The target is 7,8-dihydroneopterin aldolase, a folate biosynthesis enzyme from green plants. Its binding site combines a helix bearing exposed leucines with nearby stretches rich in charged residues.

Target sequence: MAGEEEAAVAWRGDKLILRGLRFHGTHGVKPEEKKLGQKFVVDVDAWMDLAAAGESDDISDTVSYTDIYRIAKSVVEGDSHNLLESVAQSIANLTLLKHPEISAVRVKVEKPHVAVQGVLDGLGVEIFRQRKA

Starting nanobody sequence: QVQLVESGGGLVQAGGSLRLSCAASGFTFSKYSMHWYRQAPGKEREWVAAIAPSGDLTHYADSVKGRFTISRDNAKNTVYLQMNSLKPEDTAVYYCNVEIPLRGGRSKKYWGQGTQVTVSA

A model of the two together, with the target as the first chain:
């Protein structure tokens, strides 16, 4: 519907983009996953106003990509979560916590090498979180 | 007006502890995350820790993780930084910070005057 389409477009404004962040983590409910771990792939979009940084060319007017990367790394390489939803939520929560300039985040977390019944290239979740008023 | 007042700094020997406090006024304290930063002489100001409005989520710089604990008391409009196992490299002026969103997607950062922490070898 038009309202839903417009809401999705409203979150296509300025954003920081991180793609293909690969980390080793122990997330999952299976003992093998917790003990041996596996590779996870993370994407992050972080919405914030980039106009000031674009005009000033000053790193103090933006949020460092490296800092968002470190948040994702700390969560994926940190304590084991049972669910990918929890991993994604933690990355979103910490990104919004540390960077008040960021109004919304989209976080995708995948297990690209998961073997389940059937043939798959990978499994994952993608979530969207806005800063609460 | 927004006001942040840090206290609790001082001189301590390495391995010691200090607890910093930041009293906040002039805004709805419980609505916003609170941060601690520090600045050593001749260095840029660096982020130390953050705490969510409700206090249920915290995050720390790698250099202080496991040694420092941020907490808040929303009834007293106060944020704390418990600093344990202090090292000489923790010597700095510590600043309390809040960043309040403005209309239009921008935000404004407010700082206290800071409190000096000196850790002797």
């Amino acid at each position: 519907m038009a309202g839903e389409e417009e809401a999705a477009v409203a979150w296509r404004g300025d954003k920081l983009i991180l793609r293909g962040l690969r980390f080793h983590g122990t997330h999952g409910v299976k003992p093998e996953e917790k003990k041996l771990g596996q590779k996870f792939v993370v994407d992050v979009d972080a919405w914030m106003d980039l106009a000031a940084a674009g005009e000033s060319d000053d790193i103090s007017d933006t949020v460092s990509y490296t800092d968002i990367y470190r948040i994702a790394k700390s969560v994926v390489e940190g304590d084991s979560h049972n669910l990918l939803e929890s991993v994604a939520q933690s990355i979103a929560n910490l990104t919004l916590l540390k960077h008040p300039e960021i109004s919304a985040v989209r976080v995708k977390v995948e297990k690209p090498h998961v073997a389940v019944q059937g043939v798959l290239d990978g499994l994952g979740v993608e979530i969207f979180r806005q800063r609460k008023a | 007006q927004v006001q942040l007042v840090e206290s609790g700094g001082g001189l301590v020997q390495a391995g010691g502890s200090l607890r910093l406090s930041c009293a906040a006024s002039g805004f709805t304290f419980s609505k916003y995350s609170m941060h601690w930063y520090r600045q050593a002489p001749g260095k840029e100001r660096e982020w130390v820790a953050a705490i969510a409005p409700s206090g249920d989520l915290t995050h720390y710089a790698d250099s202080v993780k496991g040694r420092f604990t941020i907490s808040r008391d929303n009834a007293k409009n106060t944020v704390y930084l418990q600093m344990n196992s202090l090292k000489p490299e923790d010597t700095a002026v510590y600043y309390c910070n809040v960043e309040i969103p403005l209309r239009g997607g921008r935000s404004k950062k407010y700082w206290g005057q800071g409190t000096q922490v000196t850790v002797s070898a």

Numbering runs sequentially along each chain, without an antibody scheme. All structures and binding effects here are computed, not measured.

Initially, binder H35, W47, A50, L57 and H59 rest against the target helix spanning N93 to K98, while binder E99 touches target P100. Each mutant is compared with the parent sequence, the best design up to that point.

## Mutant 1

Is the effect of K31V with P53W on affinity positive, negative, or null?

Prediction: Strongly negative, with no reliable pose. Neither binder K31 (CDR1) nor P53 (CDR2) holds a steady target contact, so lost contacts do not explain this. Exchanging a rigid proline for bulky tryptophan may distort CDR2.

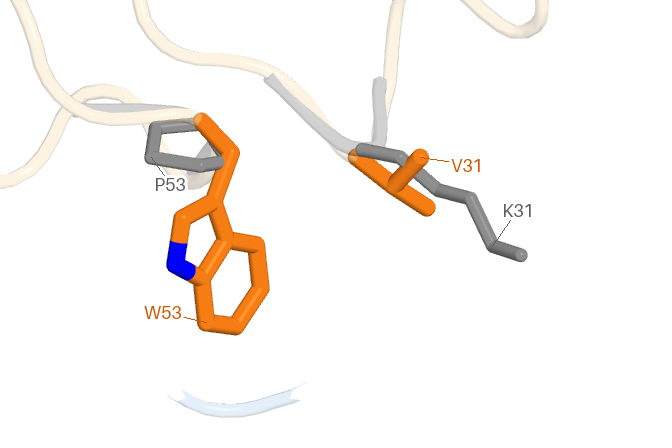
K31V and P53W on the parent pose, with old side chains gray and new ones orange; target residues, blue in other close-ups, are too distant to appear. In every panel, a dashed line is a polar contact in that particular model; some don't hold up in repeat predictions, and the text doesn't count them.

## Mutant 2

What is the impact of L57I with P101L on binding strength?

Prediction: Binding strength increases, and this becomes the parent sequence. In CDR2, binder L57 touches target N93, L94 and L97, whereas I57 keeps only N93. In CDR3, L101 packs against target E101, where proline had no steady contact.

The pose also shifts. Binder H35 gains a hydrogen bond to the target L97 backbone, binder W47 reaches target L94, and binder D56 forms a salt bridge with target K132. This new seating may explain the gain, though neither replacement can be credited alone.

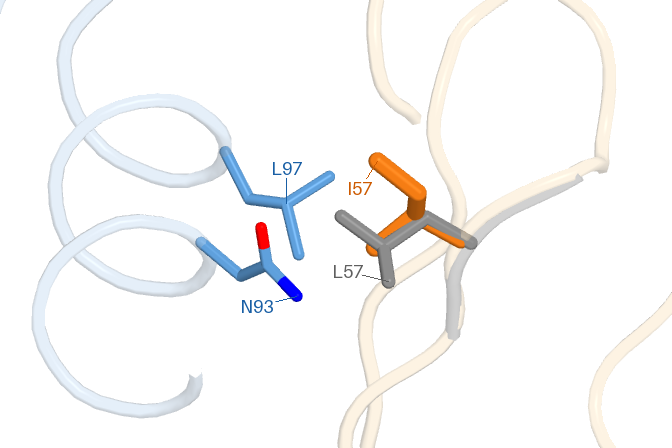
L57I near target N93 and L97, with the old binder laid onto the new pose.

## Mutant 3

Does L101R with K109E compromise recognition of the target?

Prediction: Yes, severely, and the docking becomes uncertain. Arginine might seem a natural partner for target E101, but it may fit poorly where the compact binder L101 packs. Binder K109, also in CDR3, has no steady contact to lose.

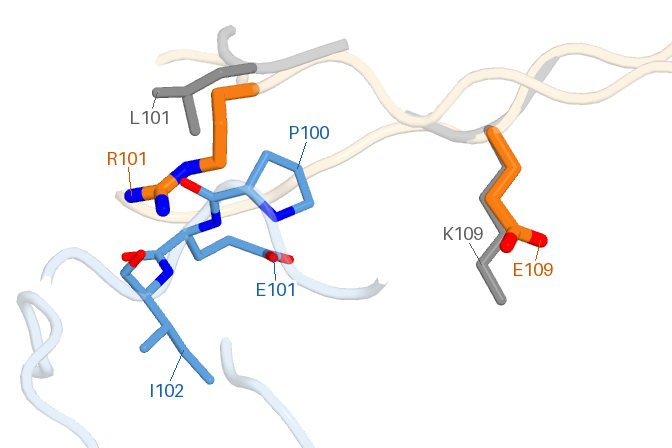
L101R and K109E on the parent pose, with target P100, E101 and I102.

## Mutant 4

Do S33N and R106N have a positive, negative, or null effect on affinity?

Prediction: Strongly negative, without a dependable pose. Binder S33 (CDR1) lies against target L97, where a larger polar group may crowd the helix. Binder R106 (CDR3) forms a salt bridge with target D61, which neutral asparagine cannot reproduce. Either change could contribute.

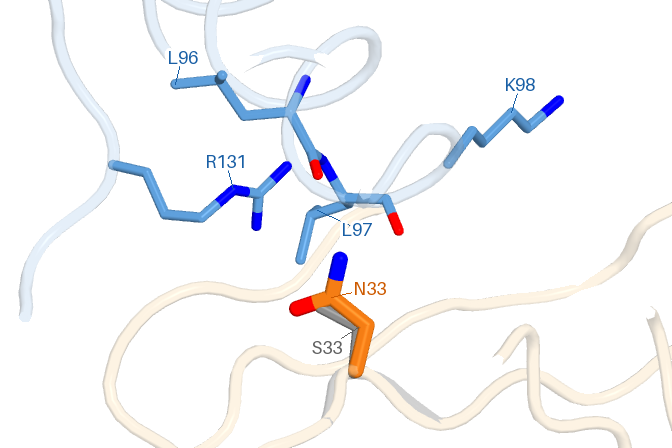
S33N on the parent pose, near target L96, L97, K98 and R131.

## Mutant 5

How do L101F and G105A affect binding strength?

Prediction: Binding strength decreases sharply, and no convincing complex emerges. Binder L101 packs against target E101, which binder G105 only grazes. A rigid aromatic ring may not fit, or CDR3 may need glycine's backbone freedom.

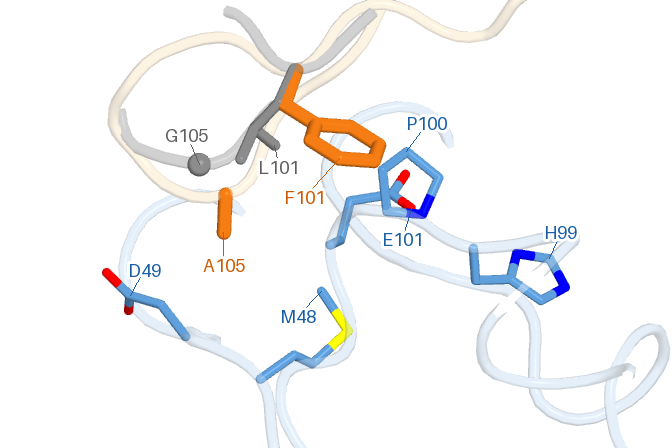
L101F and G105A on the parent pose, near target D49, P100 and E101.

## Mutant 6

Is recognition compromised by G105E with R106Y?

Prediction: Yes, severely, leaving the placement in doubt. The pair puts a negative charge near target E101 and removes the binder's salt bridge to target D61. Both changes plausibly suit this acidic surface poorly.

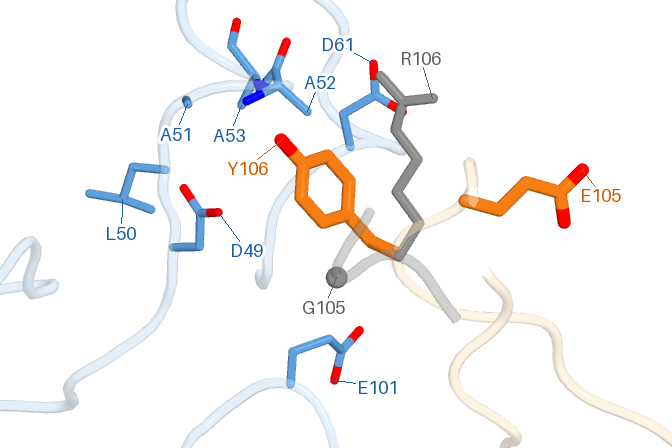
G105E and R106Y on the parent pose, near target A52, D61 and E101.

## Mutant 7

Is the effect of L101R with K109H on affinity positive, negative, or null?

Prediction: Strongly negative, with no trustworthy pose. Arginine again displaces the leucine that meets target E101, now with a different change at the noncontacting binder position 109. The shared L101R is the likelier cause, although it is never tested alone.

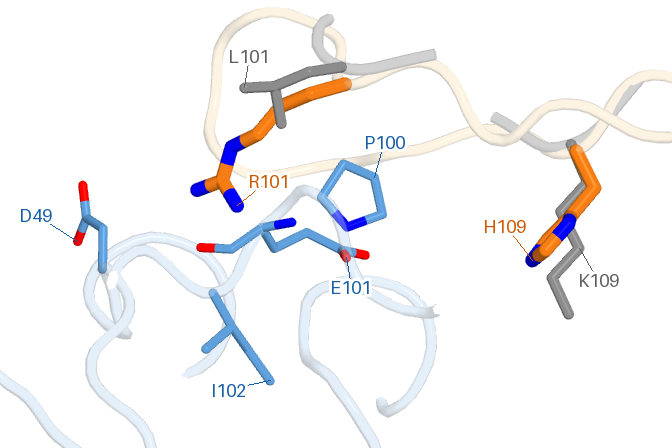
L101R and K109H on the parent pose, with target D49, P100 and E101.

## Mutant 8

What do D56N and L101A do to binding strength?

Prediction: Binding strength falls steeply, and the pose is unresolved. Asparagine keeps roughly the shape of binder D56 but lacks the charge that pairs with target K132. Alanine removes most of the side chain that meets target E101. Both losses may matter.

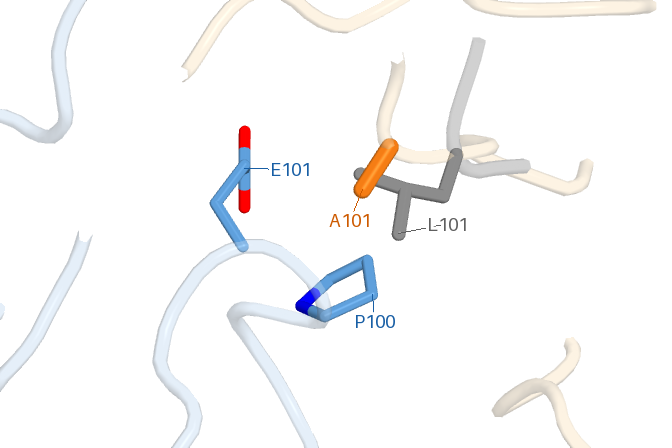
L101A beside target P100 and E101.

## Mutant 9

Do S33W and I51M compromise recognition?

Prediction: Yes, severely, with no credible docking. Binder S33 sits against target L97, which binder I51 (CDR2) only brushes. Both larger residues tried at position 33 accompany large declines, suggesting limited room, though each comes with another replacement.

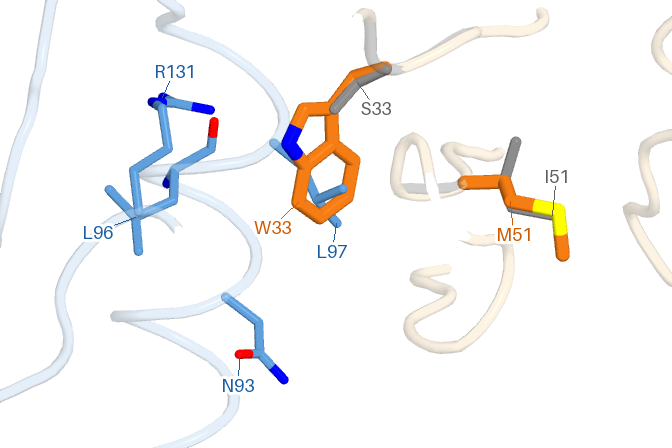
S33W and I51M on the parent pose, near target N93, L96 and L97.

## Mutant 10

Is the effect of D56G with E99L on affinity positive, negative, or null?

Prediction: Strongly negative, and the binder finds no settled position. Leucine removes the like-charge pairing of binder E99 (CDR3) with target E101, which might be expected to help. Glycine, however, removes the salt bridge to target K132, a loss shared with mutant 8.

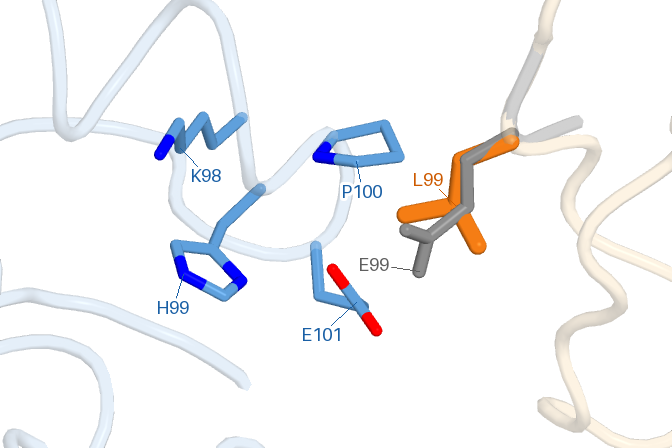
E99L on the parent pose, near target K98, H99, P100 and E101.

## Mutant 11

What is the impact of E99D with R106N on binding strength?

Prediction: Binding strength is essentially unaffected, so the parent sequence stays. The shorter binder D99 still touches target P100 but no longer holds its charge close to target E101. Binder N106 trades the salt bridge for hydrogen bonds to target D61 and the backbone of S60 and D61. Binder L101 also reaches target P100.

These changes may balance out. R106N is tolerated here, which points toward S33N in mutant 4, unless E99D is compensating.

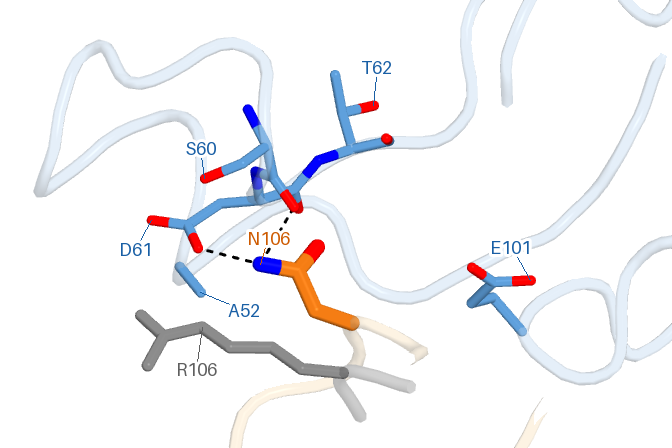
R106N near target S60, D61 and T62.

## Mutant 12

Does Y32S with E99R compromise recognition?

Prediction: No, recognition improves, and both replacements enter the parent sequence. Binder R99 keeps the contact with target P100, adds a hydrogen bond to target H99, and removes the repulsion with target E101. Binder position 32 (CDR1) has no steady contact before or after, so E99R is the more plausible contributor, though it is not isolated.

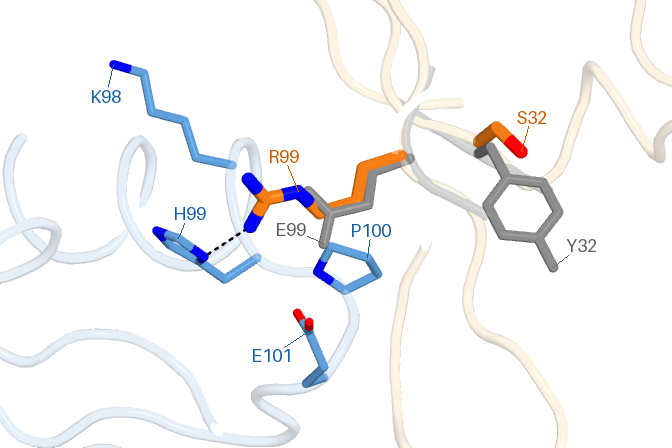
E99R and Y32S, with target K98, H99, P100 and E101.

## Mutant 13

Do A50G and R99Y have a positive, negative, or null effect on affinity?

Prediction: Negative. Binder Y99 still meets target P100 but loses the hydrogen bond to target H99. Without its methyl group, binder position 50 (CDR2) scarcely reaches target L97, and binder S33 loses its contact there too. Looser packing around this leucine probably contributes.

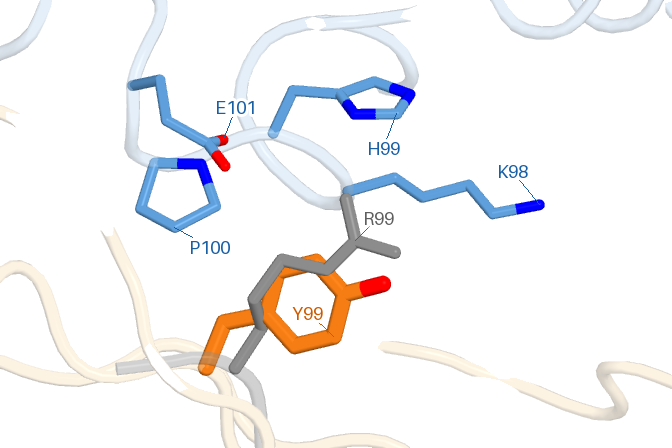
R99Y near target H99, P100 and E101.

## Mutant 14

How do I51P and R106L affect binding strength?

Prediction: Binding strength decreases greatly, with no reliable binding arrangement. Leucine offers target D61 neither arginine's charge nor asparagine's side-chain hydrogen bonds. Binder I51 has only a glancing contact with target L97, but proline could disrupt the strand leading into CDR2.

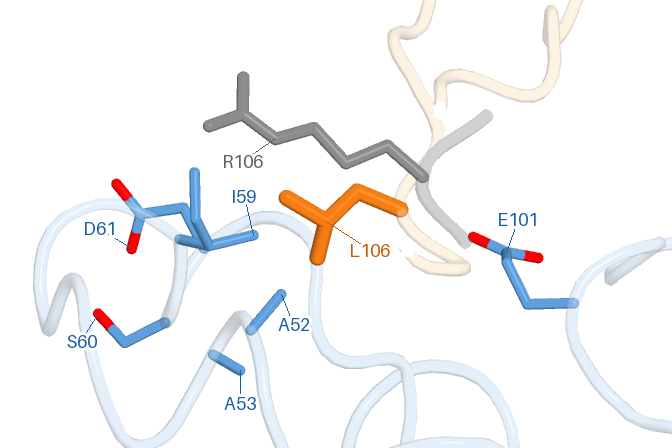
R106L near target A52, S60 and D61.

## Mutant 15

Is recognition compromised by K108R with K109E?

Prediction: No, recognition improves, and this becomes the parent sequence. Neither CDR3 position contacts the target steadily before or after, so the contacts leave the gain unexplained. K109E is evidently acceptable here, adding to the suspicion of L101R in mutant 3.

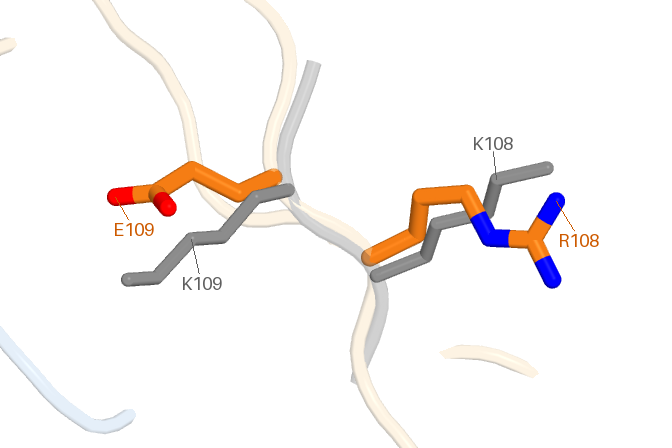
K108R and K109E, with no target residue close enough to draw.

## Mutant 16

Is the effect of D56V with H59T on affinity positive, negative, or null?

Prediction: Strongly negative. Binder V56 loses the salt bridge to target K132 and makes no steady contact instead. Binder T59 (CDR2) touches target L97 but gives up histidine's packing against target S90 and L94. Every replacement of D56 accompanies a large decline, suggesting that its charge matters.

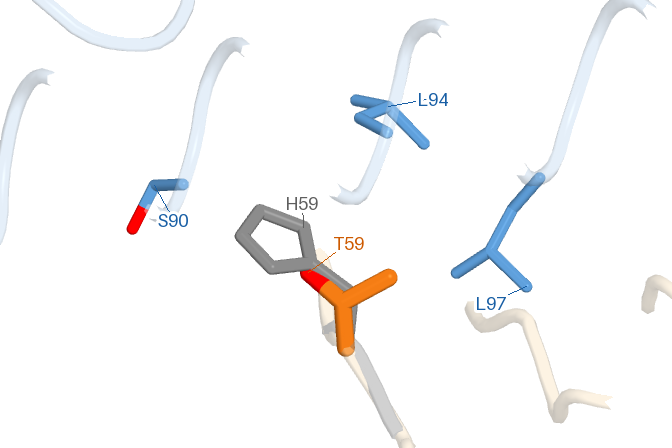
H59T near target S90, L94 and L97.

## What the predictions favor

Mutant 15 is the best design overall, with a confidently modelled interface and predicted binding far better than at the start. It carries Y32S, L57I, E99R, P101L, K108R and K109E.

Final sequence: QVQLVESGGGLVQAGGSLRLSCAASGFTFSKSSMHWYRQAPGKEREWVAAIAPSGDITHYADSVKGRFTISRDNAKNTVYLQMNSLKPEDTAVYYCNVRILLRGGRSREYWGQGTQVTVSA

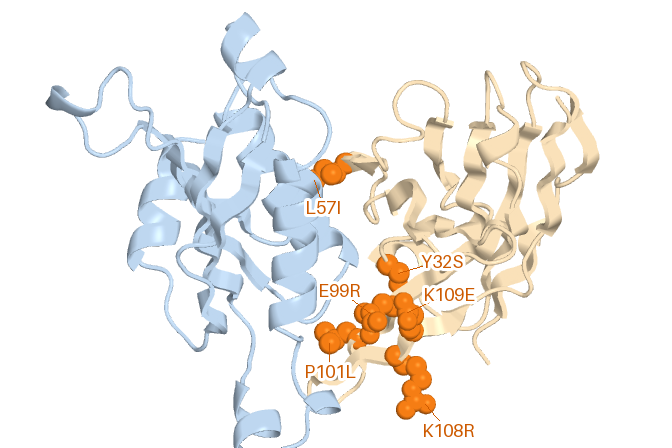
The final complex, with the target pale blue, the binder pale orange, and side chains that differ from the start as orange spheres.

Along the target helix, the predictions favor close packing. Small binder residues S33 and A50 meet target L97, and binder H35 hydrogen-bonds to its backbone. Binder W47, I57 and H59 cover target S90, N93, L94 and K98 between them. Binder D62 touches target G78 and D79 and bonds to the D79 backbone, despite their like charges.

Around the helix, they favor complementary charge: an acid at binder 56 for target K132, and arginine at binder 106 for target D58 and D61, with asparagine a possible alternative. Near target P100 and E101, they favor arginine at binder 99, although its hydrogen bond to target H99 is absent from the final model. Leucine suits binder 101, and binder S107 hydrogen-bonds to target E101.

Because replacements come in pairs, individual preferences remain inferences. The predictions argue against enlarging binder S33 or G105, trimming A50, neutralizing D56, exchanging L101 for a charged, aromatic or tiny residue, and placing a hydrophobic side chain at binder 106.